A minibinder for a YlbF family regulator from Halobacteria

The target, a YlbF family regulator or possibly one domain of it, had this sequence: MSESVSEAPAVEASLQAFIETLRDSETYQQFVDASEQLEADEEAQSLLETYQEKQQELQRDEFDSSVMSELQELQTELSNNETIQQHRAAQEELVALLEQTNDVISEQIRREFAQSSGGGCC

The starting binder, 87 residues long, had this sequence: SNTLKKLAEPFFKAAKELFKEIKKAAKKSEDFEEFYRSIGDLIVNAVLDLIEKDGKGNSPTMRLAKMLAKFLFKIIKNIIDIYPDAQ

Predicted structure:
Amino acid sequence: MSESVSEAPAVEASLQAFIETLRDSETYQQFVDASEQLEADEEAQSLLETYQEKQQELQRDEFDSSVMSELQELQTELSNNETIQQHRAAQEELVALLEQTNDVISEQIRREFAQSSGGGCC
Amino acid sequence: SNTLKKLAEPFFKAAKELFKEIKKAAKKSEDFEEFYRSIGDLIVNAVLDLIEKDGKGNSPTMRLAKMLAKFLFKIIKNIIDIYPDAQ
């Protein structure tokens, strides 16, 4: 009997359950909603595009006080754009959730290794 | 706060179950190179399916896909580091 084949369905089922749990979370749904709003917001898209072009312009012309002043104005406009800020906040929360989950799993791994190896935590 | 931890508990539980199942498969694997490819293919397919369902290929959802893939492959790496015979 091939046991590696019999374990693949269990891994796939567990992966799908994890994905569905993520999809059901408020954090994930807020990110999806904010992403859709950002992609549909022409003003926000135009602002992000303009900001990126000015950053590239500054990189080519290492010092230009008018480009730097314009970037400062654009940064203020980005900070005041509700659609951009909602997306940034939602993304930060989702990143934080994934990082916390990674910490939980890393702690679980350390506990199991310490129990199996007979101490010496390294 | 306690409220954030309560909202995240089902997610932590699902991630622990995924880790447990990948670990079980690793223990039974006779060929870790094939194991890694097989589990990696499952991860890639799941992430691509998620993008198709929810993001339709837009830029923010592609960034999410990269973050999620990195997270899932880190689980595999952590398991492989437990089993040094995988080299």

The site was largely helical. At its center were the target's hydrophobic Leu15, Phe18, Leu22 and Leu98, with Val11 to one side, Ile105 and Ile109 to another, and Tyr28 and Phe31 further along. Charged residues such as Glu7, Glu12, Arg23 and Glu112 lay around them. The binder met this surface with three helices. All the structures and outcomes described here are unverified predictions from a structural model. Each candidate was built on the best design so far, the current lead, and compared with it.

The first candidate was Lys28Arg + Lys53Arg, with no predicted change in binding. The new Arg28 formed a salt bridge with the target's Glu7. Arg53 formed another with the target's Glu20, but remained near the like-charged Arg23. A backbone hydrogen bond from binder Leu18 to target Ser14 disappeared. Exposed salt bridges compete with water, which may explain why they brought no net gain.

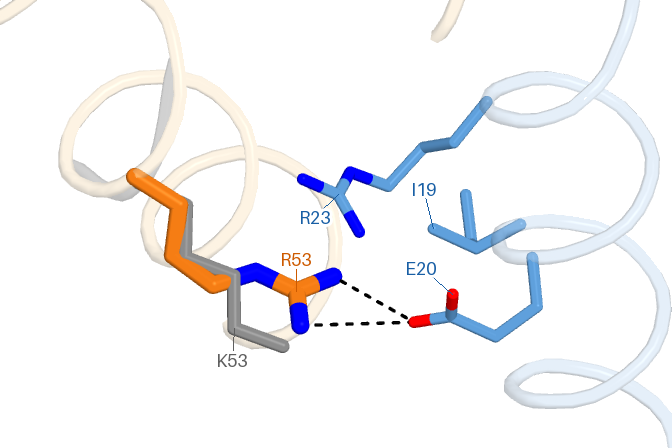
Lys53Arg is shown near the target's Ile19, Glu20 and Arg23, with the old side chain gray, the new one orange and target residues blue. Only one of the repeated predictions is pictured each time, with dashes for its possible hydrogen bonds; a bond that most other predictions lack is treated as absent in the text.

Pro10Asp + Ala14Asp + Leu42Glu, when placed in the current lead, shifted predicted binding sharply for the worse. No reliable complex emerged. In the lead, binder Pro10 had grazed the target's Thr21, Ala14 had rested on its Phe18 and Thr21, and Leu42 on its Val11 and Glu12. Carboxylates probably fit poorly beside these nonpolar and acidic residues.

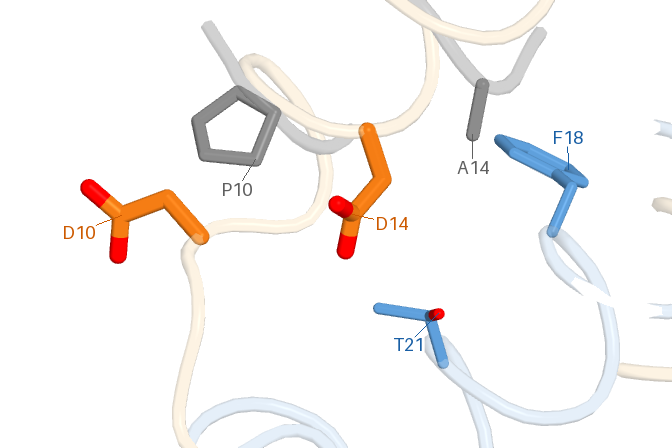
Ala14Asp and Pro10Asp are shown with the target's Phe18 and Thr21.

The Lys23His + Arg63His + Leu68Ile variant was expected to bind about as well as the current lead. Binder position 23 lost its salt bridge to the target's Glu112, and position 63 remained marginal beside the target's Gln91. Ile68, an isomer of the leucine it replaced, kept the contact with target Leu22. The salt bridge therefore seemed dispensable, at least in this combination.

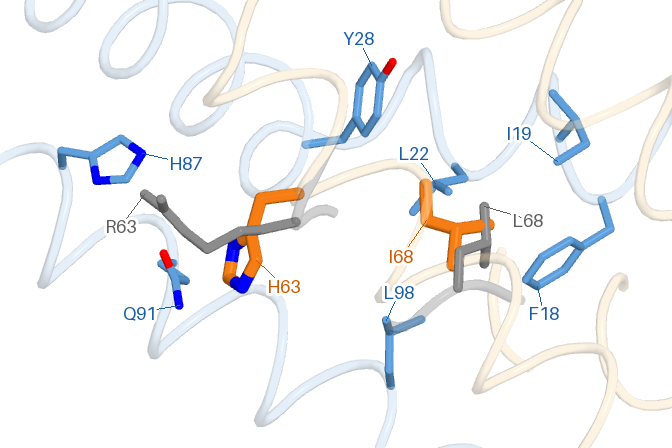
Leu68Ile and Arg63His are shown with target residues including Leu22, His87 and Gln91.

Next came Lys28Glu + Leu68Trp: a far worse binder, by prediction. The model could not place it with confidence. Binder Lys28 had lain against the target's Glu7, where glutamate would invite repulsion, and Leu68 against the target's Leu22, where tryptophan might not fit. Either could have been responsible.

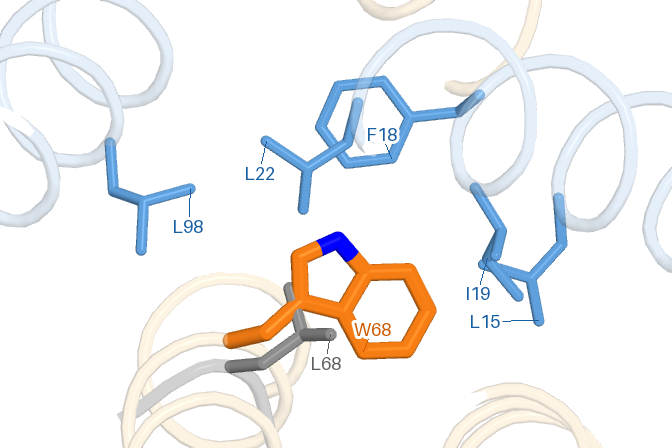
Leu68Trp is shown among the target's Leu15, Phe18, Ile19, Leu22 and Leu98.

Introducing Phe11Trp + Glu21Arg + Leu68Val moved computed binding strongly in the unfavorable direction. Binder Phe11 had nestled among the target's Phe18, Thr21, Leu22, Leu97, Leu98 and Thr101. Trp11 instead met Leu15, Phe18 and Ile105 in a shifted pose, and binder Phe12 lost its contacts. Arg21 gave up the target's Val11 and Ser14, while Val68 still reached its Leu22. The larger ring may have displaced the first helix, though it was never tested alone.

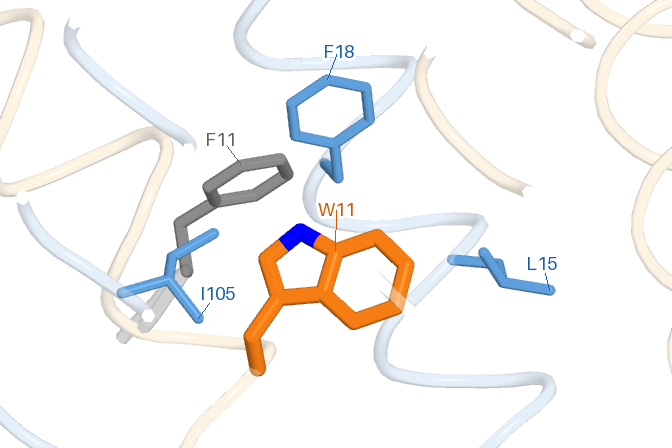
Phe11Trp is shown with the target's Leu15, Phe18 and Ile105, the old binder laid onto the new pose.

The Phe12Gly + Ala15Leu + Pro60Tyr candidate was predicted to bind about as tightly as the current lead. Glycine gave up the ring's packing on the target's Gln100, Thr101 and Val104. However, the binder's new Leu15 added target Ile105 to its contact with Phe18, and Tyr60 spread onto the target's Leu38, Glu39 and Leu48, hydrogen bonding to Gln45. Gains and losses may have cancelled.

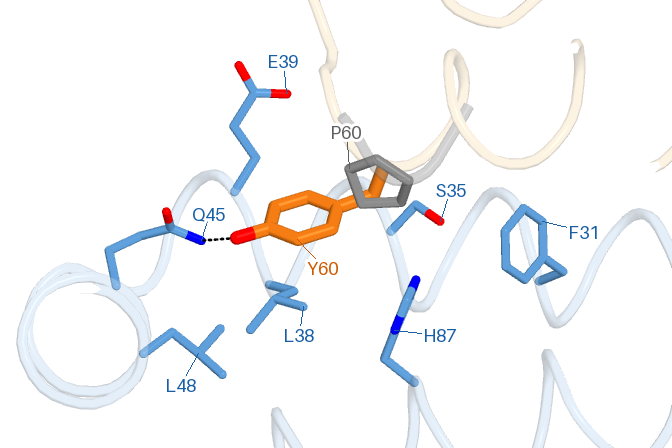
Pro60Tyr is shown with target residues including Ser35, Glu39, Gln45 and His87.

Ala14Tyr + Ala46Phe gave a much worse binder in the model. No dependable pose was found. The two binder alanines had sat directly against the target, Ala14 on Phe18 and Thr21, and Ala46 on Leu15. An alanine in contact often marks a close approach between helices, so there was probably no room for one or both rings.

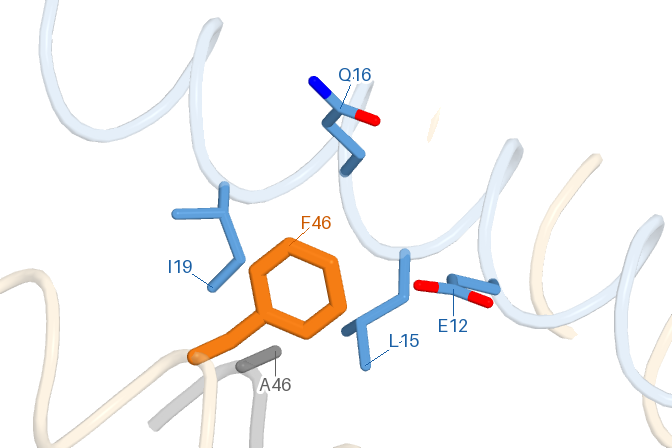
Ala46Phe is shown beside the target's Glu12, Leu15, Gln16 and Ile19.

Placed in the current lead, Glu21Phe + Asn58Lys heavily weakened predicted binding. Again the complex could not be modelled reliably. Binder Glu21 had touched the target's Val11 and Ser14, and the loop residue Asn58 its Glu39. Phenylalanine near valine and lysine near glutamate both sound reasonable, and the old contacts did not explain the result.

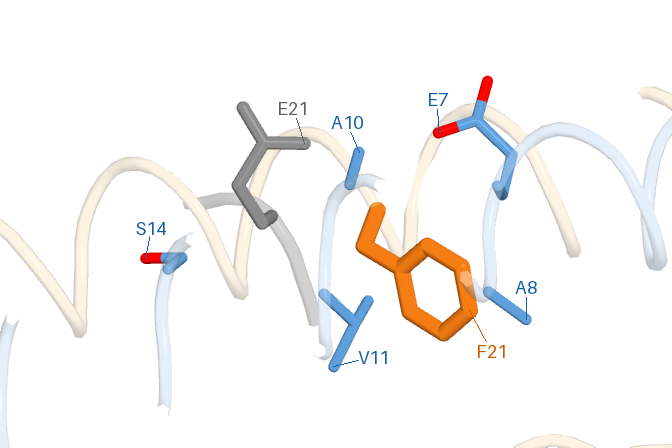
Glu21Phe is shown near the target's Glu7, Val11 and Ser14, the variant laid onto the earlier pose.

The Leu50Phe + Leu64Met variant was expected to bind less tightly than the current lead. Phe50 kept the target's Tyr28 but lost Arg23. Met64 retained the target's Phe31 and Leu94 and reached Leu22 and Leu98, but let go of Tyr28. The lost packing, or the cost of ordering a flexible methionine, may have outweighed the added reach.

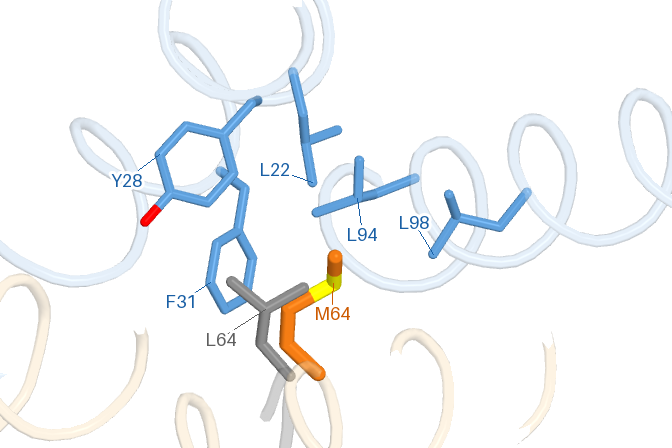
Leu64Met is shown among the target's Leu22, Tyr28, Phe31, Leu94 and Leu98.

For Ile22Phe + Arg63Phe + Leu64Trp, the prediction was a far worse binder. Phe22 lost the slight contact isoleucine had made with target Val11, while Phe63 settled against target Gln91. Trp64 touched the target's Leu22 and Tyr28 but no longer Phe31 or Leu94, suggesting that its double ring could not seat where leucine had.

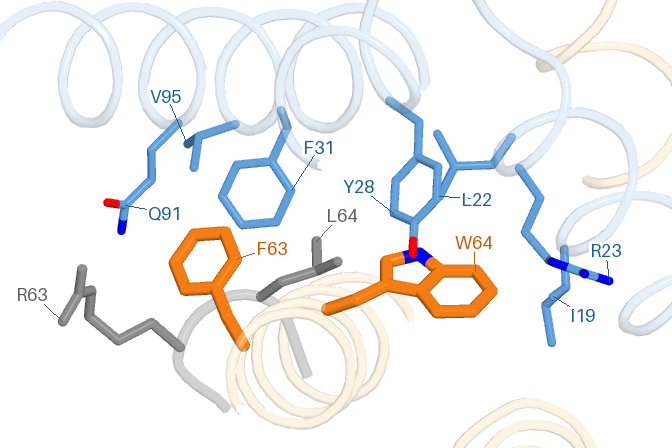
Leu64Trp and Arg63Phe are shown with target residues including Leu22, Tyr28, Phe31 and Gln91.

Adding Ala25Trp + Leu72Met to the current lead shifted modelled binding unfavorably. Where alanine had touched only the target's Glu7, Trp25 also covered Ser4, Ala8 and Val11 and hydrogen bonded to the Ser4 backbone. Met72 kept the target's Leu15 and Phe18. Elsewhere, binder Ile39 lost target Val11 and binder Leu50 lost target Tyr28. New contacts at the edge may have come at the expense of established packing.

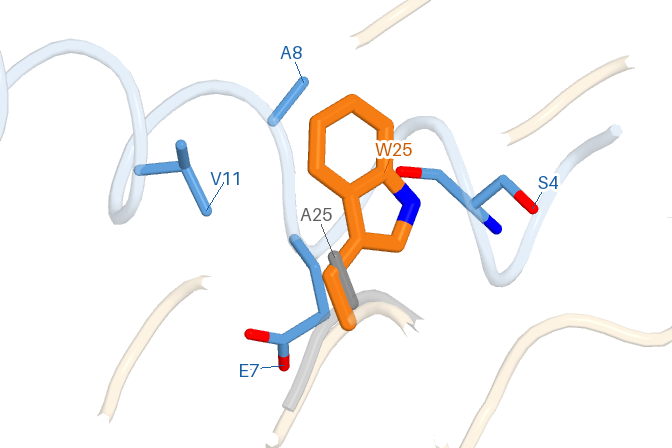
Ala25Trp is shown against the target's Ser4, Glu7, Ala8 and Val11.

The Leu18Met + Ile22Thr + Phe71Ala candidate was predicted to bind far less tightly than the current lead. It had no trustworthy pose. Binder Leu18 had lain on the target's Ser14, Leu15 and Phe18, and Ile22 had brushed Val11. Binder Phe71 had filled the space among the target's Phe18, Leu98, Thr101 and Asn102. Removing that ring plausibly left a cavity, although the other changes may have contributed.

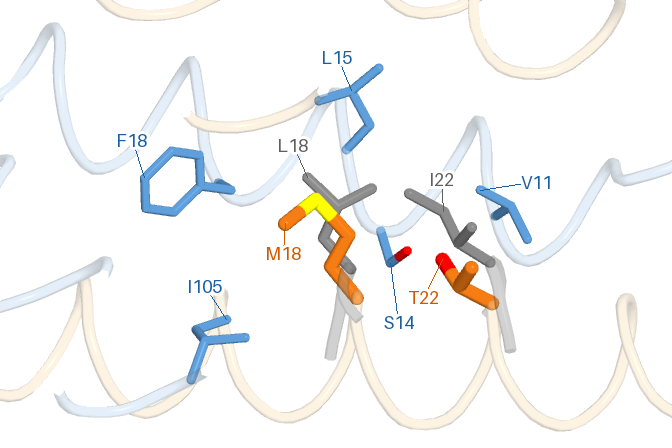
Leu18Met and Ile22Thr are shown with target residues including Val11, Ser14, Leu15 and Phe18.

Ala15Ser + Asp54Gly + Pro60Met yielded a worse binder, as computed. Ser15 left the target's Phe18, and Gly54 lost both the salt bridge to target Arg23 and the hydrogen bond to Tyr28. Met60 kept the target's Ser35 but exchanged His87 for Glu39. The pose shifted, drawing binder Phe11 away from target Thr21, Leu22 and Leu97. Losing the aspartate's paired polar contacts was one plausible cause.

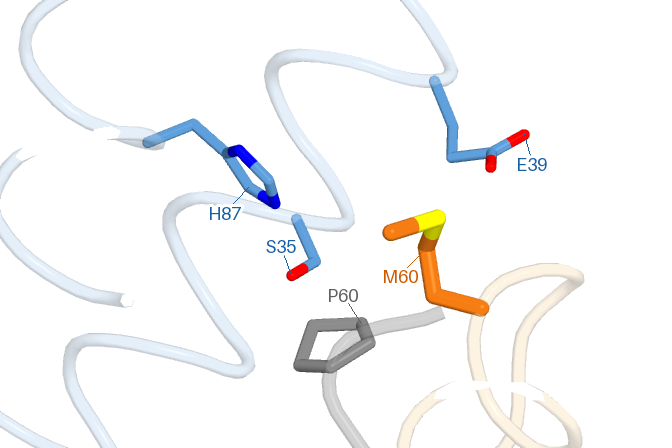
Pro60Met is shown with the target's Ser35, Glu39 and His87, the old binder laid onto the new pose.

Asp31Ser + Asn58Ser + Thr61Met, when placed in the current lead, favorably shifted predicted binding. Binder position 31 stayed clear of the target, and Ser58 touched target Glu39 as asparagine had. Thr61 had made no lasting contact, whereas Met61 reached the target's Phe31 and Val32. Covering this hydrophobic patch with a longer nonpolar side chain was the likeliest explanation, though it was not isolated. All three changes were carried forward as the new lead.

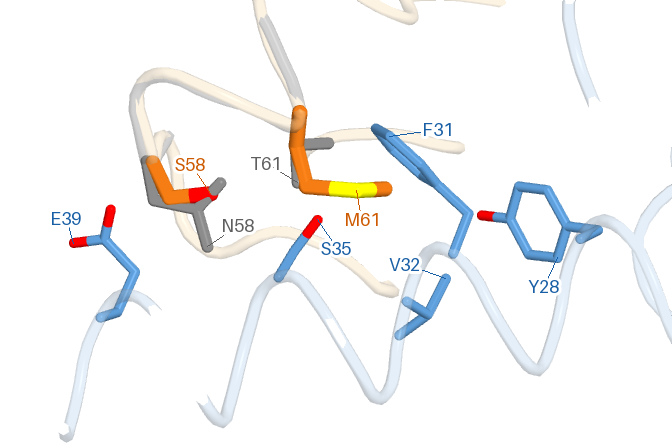
Thr61Met and Asn58Ser are shown with target residues including Phe31, Val32 and Glu39.

The Leu18Phe + Phe19Ile + Lys27Arg variant was expected to bind much less tightly than the current lead. The binder's new Phe18 lost the target's Phe18 and the backbone hydrogen bond to Ser14. Ile19 kept the target's Ile105 and Ile109 but not Gln108, and position 27 remained out of contact. Binder Phe11 also lost target Leu98. Shape apparently mattered along this helix, since both contacting replacements were still hydrophobic.

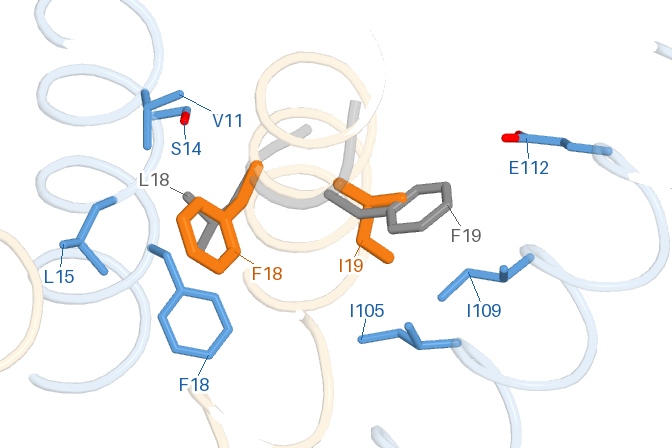
Leu18Phe and Phe19Ile are shown with target residues including Leu15, Phe18, Ile105 and Ile109.

Then came Pro60Ser + Leu64Phe: a better binder, by prediction. Proline had only rested against the target's Ser35 and His87, whereas Ser60 hydrogen bonded to both. Phe64 kept the target's Tyr28, Phe31 and Leu94 and added Leu22 and Leu98, while binder Met61 gained target Tyr28. Unlike methionine or tryptophan, phenylalanine extended the packing at position 64 without surrendering any, which suggests a closer fit. Both changes were carried forward, and their separate contributions remained unknown.

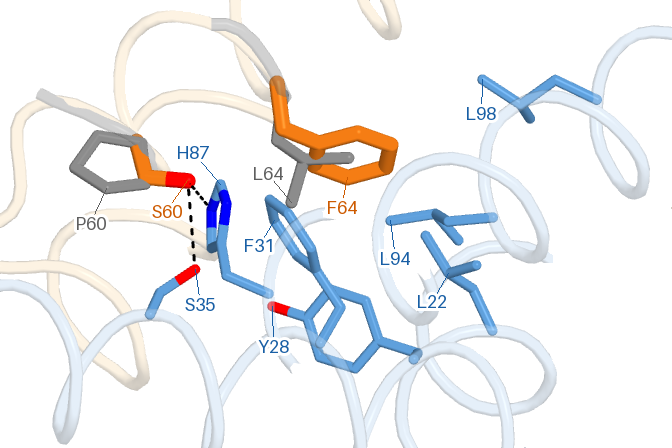
Leu64Phe and Pro60Ser are shown with target residues including Tyr28, Phe31, Ser35, His87 and Leu98.

In this lead, Ala15Leu + Leu42Arg moved computed binding in the unfavorable direction. Leucine at binder position 15 kept the target's Phe18 and Ile105 and added Thr101. Arg42 gained a salt bridge with target Glu12 and touched Ala8, but left Val11. Because Ala15Leu had been tolerated earlier, albeit alongside Phe12Gly, the lost hydrophobic packing at position 42 was the stronger suspect.

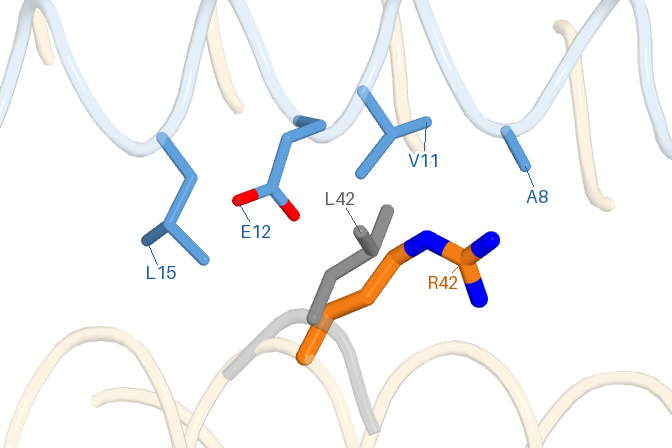
Leu42Arg is shown with the target's Ala8, Val11, Glu12 and Leu15.

The Ala14Ser + Arg63His candidate was predicted to bind about as well as the current lead. The binder's new Ser14 left target Phe18 and only grazed the target's own Ser14, while His63 lost a faint contact with target His87. The pose shifted, and binder Phe11 lost the target's Thr21, Leu22 and Leu97. New contacts from binder Leu4 to target Thr101 and Val104, and from binder Leu7 to target Phe18, may have compensated.

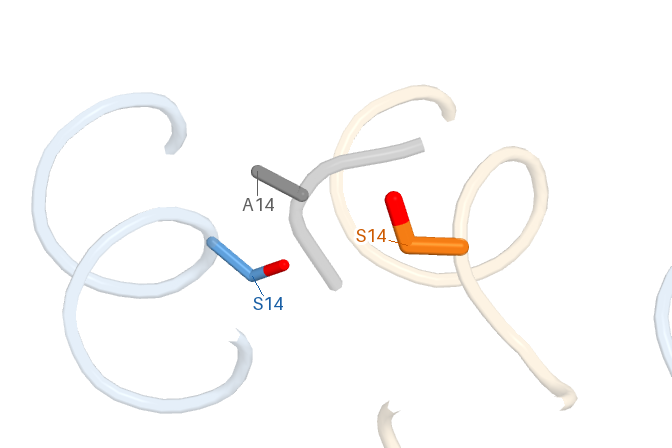
Ala14Ser is shown with the target's Ser14, the old binder laid onto the new pose.

Ala15Met + Phe19His + Glu34His produced a worse binder in the model. Met15 moved from the target's Phe18 and Ile105 to Ile109. His19 touched only target Phe113, abandoning Ile105, Gln108, Ile109 and Glu112, and His34 lost slight contacts with the target's N-terminus. The first helix shifted much as in the preceding candidate, so the shift alone seemed an insufficient explanation. A smaller, more polar ring at position 19 may have covered the target's isoleucines poorly.

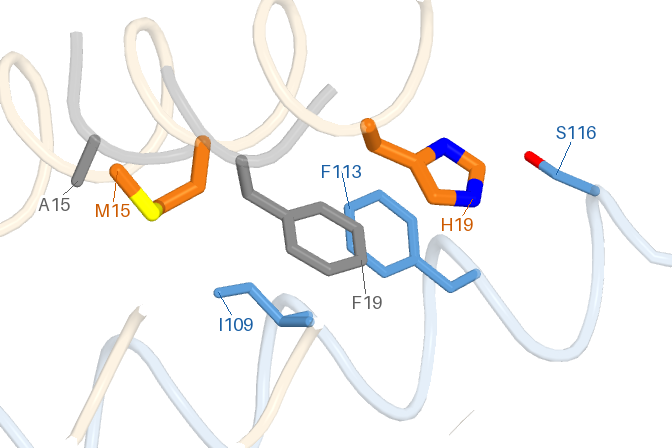
Phe19His and Ala15Met are shown with the target's Ile109, Phe113 and Ser116, the old binder laid onto the new pose.

The best design overall carried Asp31Ser + Asn58Ser + Pro60Ser + Thr61Met + Leu64Phe. It was predicted to bind far better than the starting design, with a confidently modelled interface.

Its sequence was: SNTLKKLAEPFFKAAKELFKEIKKAAKKSESFEEFYRSIGDLIVNAVLDLIEKDGKGSSSMMRFAKMLAKFLFKIIKNIIDIYPDAQ

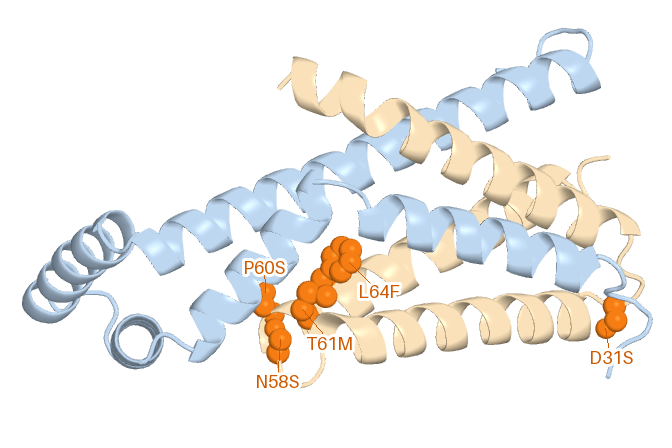
The whole final complex is shown with the target pale blue, the binder pale orange and the side chains that differ from the start as orange spheres.

For this target, the predictions favored a well-fitted hydrophobic center. Binder Phe11, Leu18, Phe71 and Leu72 surrounded the target's Phe18, while binder Phe19 covered its Ile105 and Ile109. Leucine or isoleucine suited binder position 68 against target Leu22, and leucine suited position 42 against target Val11. Small side chains were favored at binder positions 14 and 46. The room for improvement appeared near the start of the third helix, with methionine at 61 and phenylalanine at 64 against the target's Tyr28 and Phe31, and serine at 60 pairing with its Ser35 and His87. Binder Asp54, which engaged the target's Arg23 and Tyr28, also looked worth keeping.

The predictions disfavored candidates with tryptophan at binder positions 11, 25, 64 or 68, rings in place of the close-packed alanines, smaller residues in place of Phe19 or Phe71, or acids facing the target's Phe18, Glu7 or Glu12. Because changes always came in groups, these preferences remain inferences. Extra salt bridges or contacts at the rim brought no predicted gain, and the favored designs added packing while preserving the central fit.